Target, a DUF4252 domain-containing protein from Flavobacteriaceae: MMKLKGLLLVLFVCALNAKAQDYFPKSDVFDGKYYSLNKMGNPGQEVKEVFLAAGSPGTTKMMTLSLTEGGMPAYFVFDEAISKKVKKAVFRNRMSMVFMYDKNSLVMVREKKERNQAEGETLVDFFSKDKAKVAAMTKEKAMEYATQYAGEF

Starting minibinder: MTKKEKVESLETIEDLKEYVEILAEEYLELSGDEEEAEEILRDVKDPKDKDYVAVVAYEVINMIIEEEKKQ

Predicted starting complex, target first:
């Protein structure tokens, strides 16, 4: 059993570490196949799988998204500052923001802007390892989730 | 060295920004898409986060590869 002074020091160090919590997901939990709301098949259509991974090539923390296994990925940087504010992993690239929804699911918001237009179209997708969650999700609910963080952009 | 390996070797915002500028010029030469090249440069003009610039570099590398397939 630790002495009282040793216990207090350990509790103090643990408290400091808790304040520096890292929201970057662990690859062994995060990585794998996800089903996409926008890629879910209609009757007679094939359900689309996407492949997500979290990693740090070189020193950059990022997520990758591939439409095929081993295909060319889209890259998203881990936004540590926003993640700390919203207490969940947030990733972004030039056009997209990605928010963790739960441990197996994410919401992506993307702006699609046609050239020579003052205002772009906002698109949403939902990804989950749980196919039933994707089937139950709607674009309206996914967008509602993302907009609660709009001020953090 | 591949372009992706080059990105991974760069350690500062300034070096990454310079490389993105080189990539954007290559993309412009291949694609003729001046508006997209200008948007890329705008995205890294005042970067506060080197990791964001690295991700932009990866994106432009993919865009170059896709343009090369069209040739």
């Amino acid at each position: 059993m630790m002495k009282l002074k040793g216990l207090l020091l350990v509790l103090f160090v643990c408290a400091l570490n808790a304040k520096a919590q890292d929201y970057f997901p662990k690859s062994d939990v995060f990585d794998g196949k996800y089903y996409s709301l926008n890629k879910m098949g209609n009757p007679g259509q094939e359900v689309k799988e996407v492949f997500l991974a979290a990693g740090s090539p070189g020193t950059t923390k990022m997520m990758t998204l591939s439409l095929t296994e081993g295909g060319m990925p889209a890259y998203f940087v881990f936004d540590e500052a926003i993640s700390k504010k919203v207490k969940k992993a947030v990733f972004r690239n030039r056009m997209s923001m990605v928010f963790m929804y739960d441990k197996n699911s994410l919401v992506m918001v993307r702006e699609k802007k046609e050239r020579n237009q003052a205002e772009g179209e906002t698109l949403v997708d939902f990804f989950s390892k749980d196919k039933a969650k994707v089937a139950a999700m709607t674009k309206e609910k996914a967008m509602e989730y993302a907009t609660q963080y709009a001020g953090e952009f | 060295m591949t372009k992706k390996e080059k990105v991974e070797s760069l350690e500062t915002i300034e070096d990454l920004k310079e490389y993105v500028e080189i990539l954007a010029e290559e993309y412009l030469e291949l694609s003729g898409d001046e508006e997209e090249a200008e948007e890329i440069l705008r995205d890294v003009k005042d970067p506060k986060d080197k990791d964001y610039v690295a991700v932009v570099a990866y994106e432009v590398i993919n865009m170059i590869i896709e343009e090369e397939k069209k040739q």

All structures described here, and every gain, loss or tie, are computational estimates rather than measurements.

## Variant 1

Y52F/Y58F made predicted binding much weaker than in the starting design, which remained the parent. Both mutations removed a hydroxyl from a ring on binder helix 4. Y52 had rested against target N93, and F52 also reached R92 and R94. F58 kept the tyrosine's contacts with target M62 and Y75 and added P57. These broader contacts did not explain the loss.

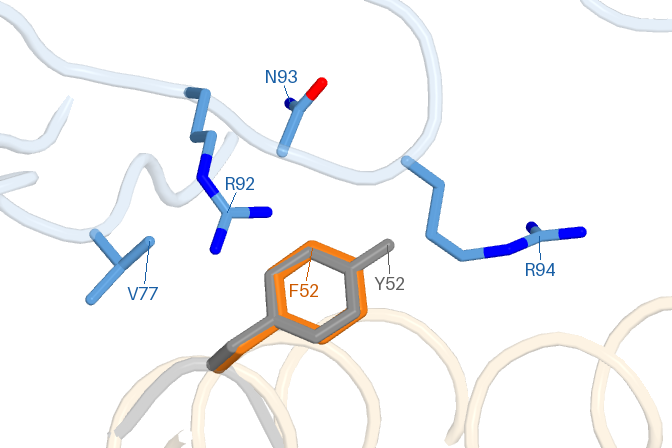
Y52F beside target V77, R92, N93 and R94, with the old side chain gray, the new one orange and target residues blue. Here and below, any dashes link polar atoms that lie close in one sampled model; only those that persist from model to model count as bonds in the text.

## Variant 2

K4D/E39D was a far poorer predicted binder and was dropped. In the parent, K4 on helix 1 hydrogen-bonded to target Y75, while E39 on helix 3 only grazed target R94. The variant could not be placed reliably on the target. A short, acidic aspartate may have been unable to replace the lysine's hydrogen bond.

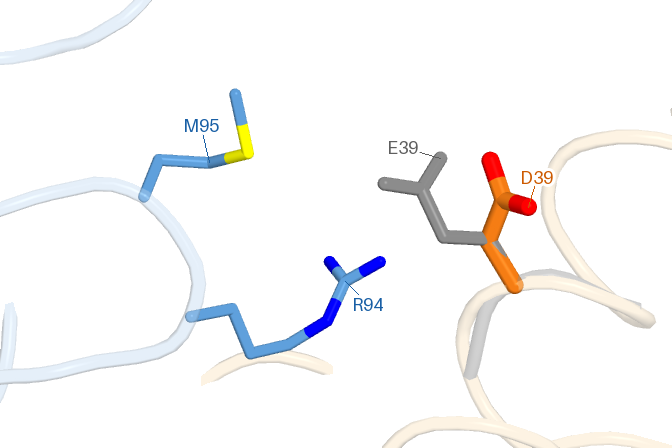
E39D laid onto the parent's pose, near target R94 and M95.

## Variant 3

With D51K/E66K, predicted binding was much weaker, and the parent stood. Binder D51 had lain against target T60 and hydrogen-bonded to it, and E66, near the end of helix 4, had brushed target M72. No dependable pose emerged. Swapping two acids for lysines may have cost the hydrogen bond and suited this arginine- and lysine-bearing surface poorly.

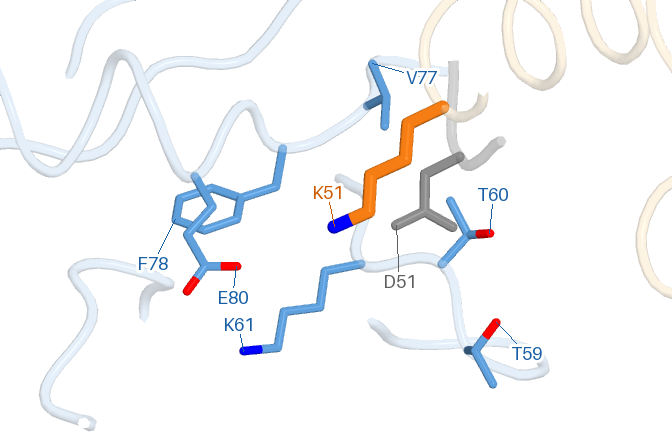
D51K with target T59, T60, K61, V77, F78 and E80.

## Variant 4

A24V/Y58F was a better predicted binder and became the parent. Binder position 24, on helix 2, had no consistent target contact as either residue. F58 again added target P57 to M62 and Y75, a largely nonpolar patch that plausibly suits phenylalanine, while binder E59 lost its contact with target R94. Y58F had also been in variant 1, so its value may depend on the accompanying mutation. Neither change could be credited alone.

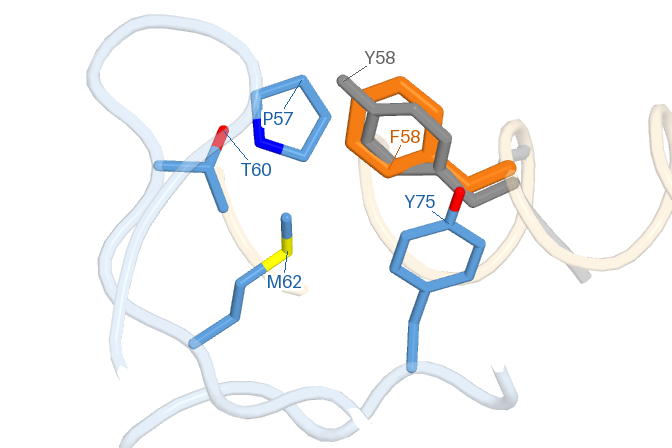
Y58F among target P57, T60, M62 and Y75.

## Variant 5

Predicted binding was far weaker for E8Y/F58W, which was set aside. Binder E8, on helix 1, had sat against the target loop at P57 and G58, and F58 against P57, M62 and Y75. The variant's pose was uncertain. Two larger rings converging on target P57 may have crowded the site.

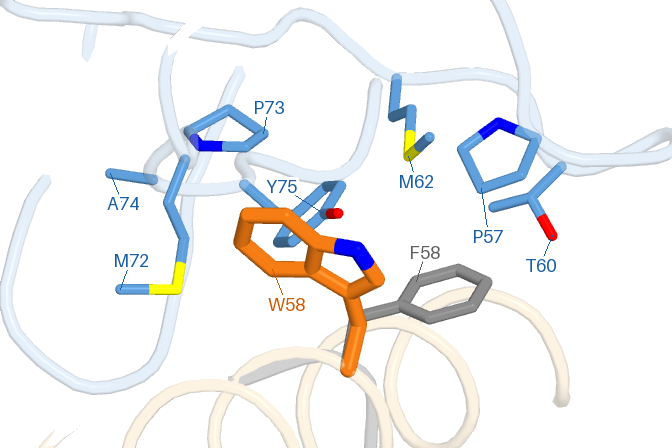
F58W superimposed on the parent's pose, with target P57, M62, P73 and Y75 among the residues drawn.

## Variant 6

E8I/D51Y also gave a much poorer predicted binder, leaving the parent unchanged. It replaced the binder acids that met target P57 and G58 (E8) and T60 (D51), and no trustworthy complex was obtained. As with lysine earlier, tyrosine at 51 may have been too large for the space beside T60, though E8I could equally have been responsible.

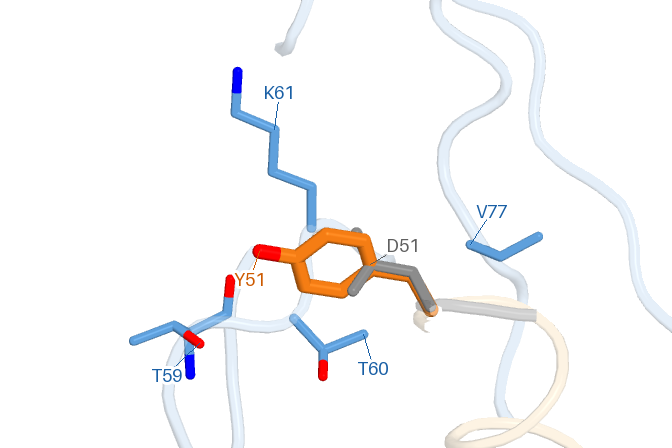
D51Y placed on the parent's pose, beside target T59, T60, K61 and V77.

## Variant 7

V55S/E59M weakened predicted binding sharply and was discarded. In the middle of helix 4, binder V55 had nestled against target strand residues Y75, F76 and V77, and E59 had hydrogen-bonded to target N93. Without a reliable pose, the cause could only be inferred: serine offers little nonpolar surface to the strand, and methionine is a poor hydrogen-bond partner.

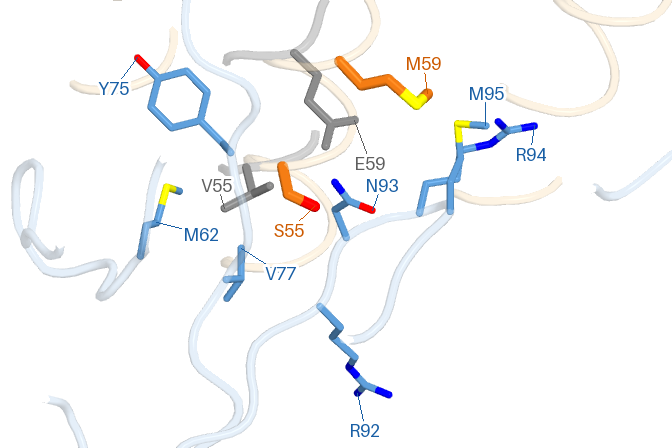
V55S/E59M with target M62, Y75, V77 and R92 through M95.

## Variant 8

E39V/Y52Q was a much poorer predicted binder, so the parent was retained. Binder E39 had only skimmed target R94, but Y52 in this parent lay across target V77, R92 and N93. The new complex was too uncertain to read. Glutamine probably could not reproduce the ring's broad face, and valine removed a negative charge near R94.

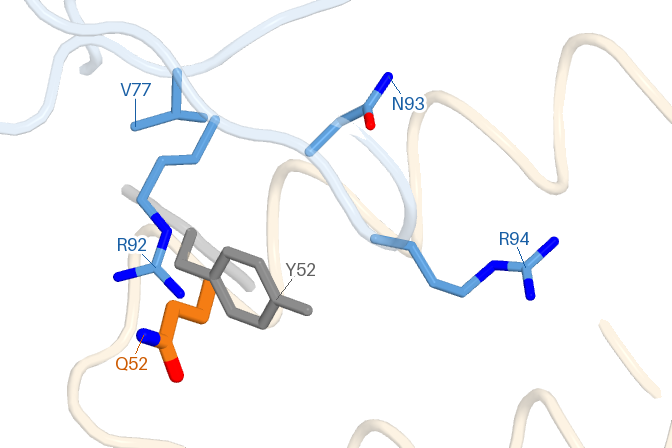
Y52Q next to target V77, R92, N93 and R94.

## Variant 9

For N62Y/E66V, predicted binding was far weaker, and neither mutation was kept. Binder N62 and E66 had both contacted target M72, and N62 also hydrogen-bonded to the backbone of target P73. The variant had no well-defined placement. A bulky tyrosine would be unlikely to preserve a backbone bond made by a short amide.

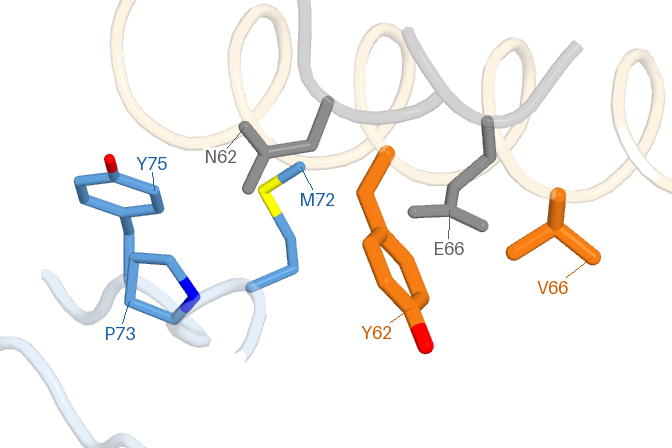
N62Y/E66V near target M72, P73 and Y75.

## Variant 10

E8D/D43P produced a far poorer predicted binder and was not carried forward. Binder E8 had touched target P57 and G58, while D43 on helix 3 lay against target R94 and formed a salt bridge with it. No credible pose was found. Proline removed that charge and may have distorted the helix, and the shorter D8 may have fallen short of the target loop.

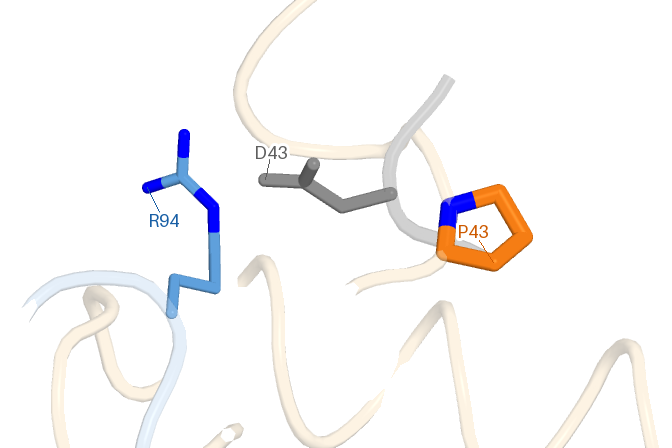
D43P overlaid on the parent's pose, beside target R94.

## Variant 11

Predicted binding was much weaker with I40V/Y52D, and the parent stayed. Binder position 40, on helix 3, made only glancing contact with target R94 before and after. D52 traded the ring's contacts with target V77, R92 and N93 for a salt bridge to R92. Binder K48 paired with target D79 but also came near the like-charged R92, binder D51 reached target V77, and binder E66 left target M72. The new salt bridges apparently did not make up for the lost packing.

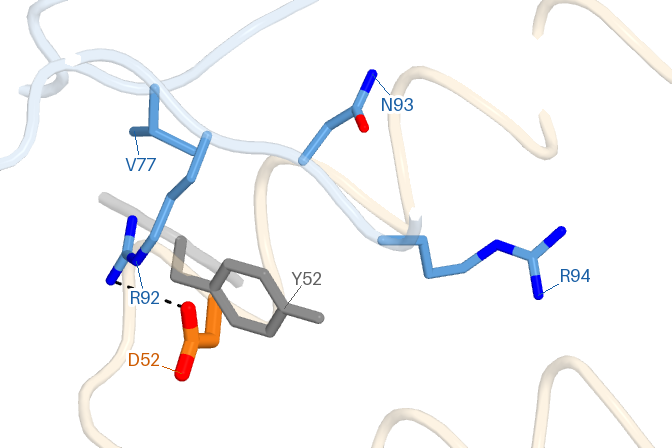
Y52D with target V77, R92, N93 and R94.

## Variant 12

Y52F/E66I gave stronger predicted binding and became the new parent. Binder F52 retained target V77, R92 and N93 and added R94. I66 met target M72 as the glutamate had, but with a nonpolar side chain that plausibly suits methionine better. The hydrogen bond from binder E59 to target N93 disappeared. The F52/F58 pair that fared badly in variant 1 was now accompanied by V24 and I66, suggesting that its effect depended on context.

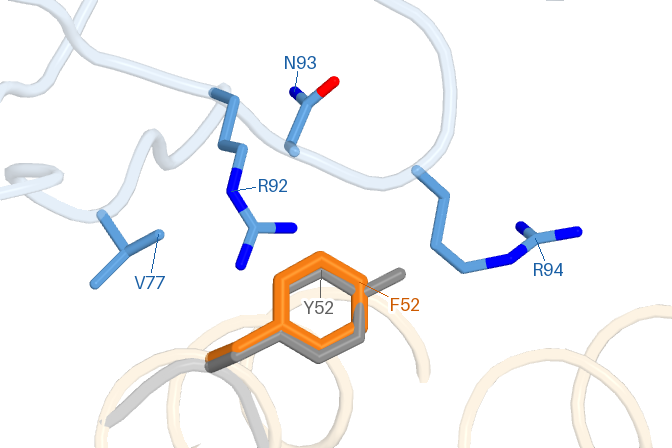
Y52F against target V77, R92, N93 and R94.

## Variant 13

M63L/I66E was a poorer predicted binder than its parent and was dropped. Binder position 63, on helix 4, had no persistent target contact with either side chain, and the restored E66 still touched target M72. The loss fitted a preference for isoleucine over glutamate there, although M63L could have contributed.

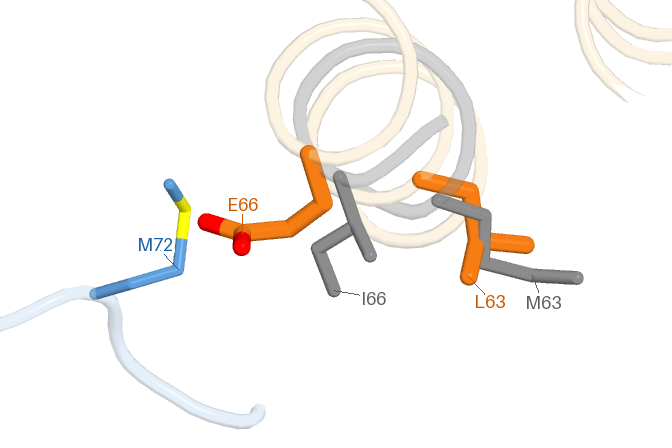
M63L/I66E, with target M72 drawn.

## Variant 14

E39D/D43N left predicted binding essentially unchanged, and the parent was kept. Binder N43 still lay against target R94 but lacked the aspartate's salt bridges to R94 and K112. Meanwhile D39 formed a salt bridge with R94, where E39 had been only marginally in contact with R94 and K112. One acid on helix 3 may have compensated for the other.

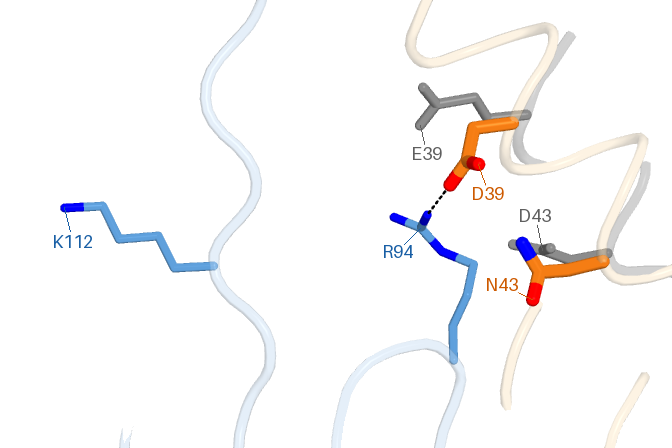
E39D/D43N facing target R94 and K112.

## Variant 15

With D33E/F52V, predicted binding became far weaker, and the variant was discarded. Binder loop residue D33 had formed a salt bridge with target R115, and F52 had spanned target V77, R92, N93 and R94. The pose could not be established. Since D33E preserved the charge, the missing ring seemed the likelier cause, in line with the glutamine and aspartate variants at 52.

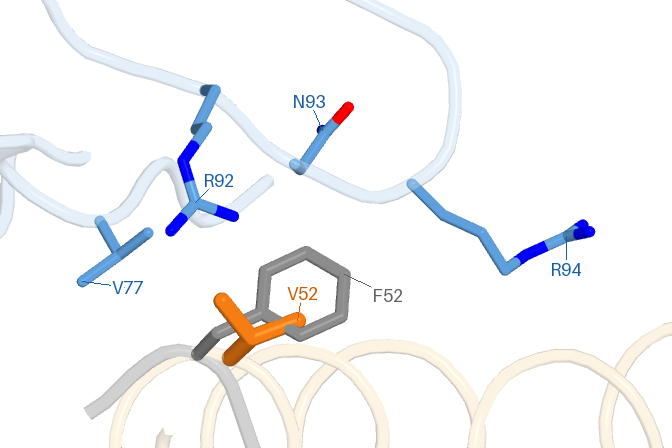
F52V beside target V77, R92, N93 and R94.

## Variant 16

V56A/I66F was a much poorer predicted binder and did not replace the parent. Binder V56 had supported target R94 and I66 had met target M72, but neither replacement held a stable contact. Binder D43 also lost its packing against R94, and F52 slipped off target V77 and N93, while binder D51 gained V77. Alanine was probably too small to buttress the arginine, and phenylalanine may have been the wrong shape for M72.

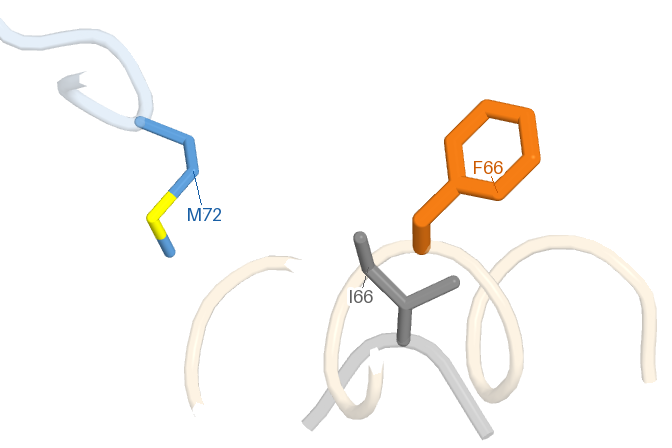
I66F near target M72.

## Variant 17

F58M/N62L gave far weaker predicted binding and was not kept. Binder F58 had covered target P57, M62 and Y75, and N62 had touched target M72 while bonding to the P73 backbone. The modelled placement was unreliable. Methionine lacks the flat ring, and leucine cannot make that side-chain hydrogen bond, so either could have mattered.

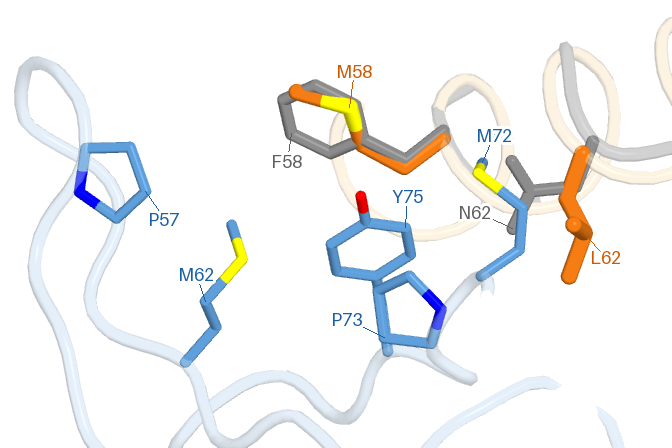
F58M/N62L with target P57, M62, M72, P73 and Y75.

## Final design

The best design was variant 12, carrying A24V/Y52F/Y58F/E66I. It was a far better predicted binder than the start, with a confidently modelled interface.

Final sequence: MTKKEKVESLETIEDLKEYVEILVEEYLELSGDEEEAEEILRDVKDPKDKDFVAVVAFEVINMIIIEEKKQ

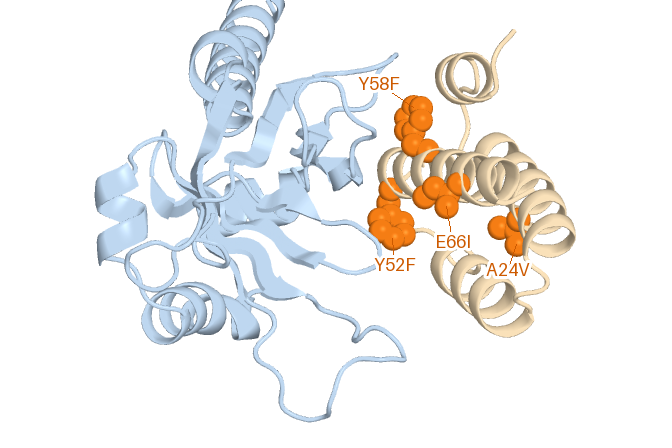
The final complex, with the target pale blue, the binder pale orange and side chains that differ from the start as orange spheres.

## What the target wants

Because mutations came in pairs, these preferences are inferences. The predictions favor a mostly nonpolar face on binder helix 4. It needs a phenylalanine-sized ring at 52 across target V77 and R92 to R94, and another at 58 against target P57, M62 and Y75. Binder valines suit 55, over target Y75 to V77, and 56, against R94. Binder isoleucines at 65 and 66 meet target M72.

Polar anchors border this face. Binder N62 hydrogen-bonds to the target P73 backbone, D51 to target T60, K50 to T59 and K4 to Y75, while binder E8 rests against target P57. Acids suit the target's basic side: binder D33, E35, E36, D43 and D49 together pair with target R92, R94, K112 and R115. Moving the R94 salt bridge from binder position 43 to 39 was tolerated.

The predictions argue against losing the ring at binder position 52, shrinking 55 or 56, enlarging 51, or replacing N62. Tryptophan or methionine at 58, phenylalanine at 66, proline in helix 3 and lysines in place of interface acids also appeared only in much poorer predicted binders. Even conservative changes are best judged in context, as the same phenylalanines occurred in both a far weaker predicted binder and the best one.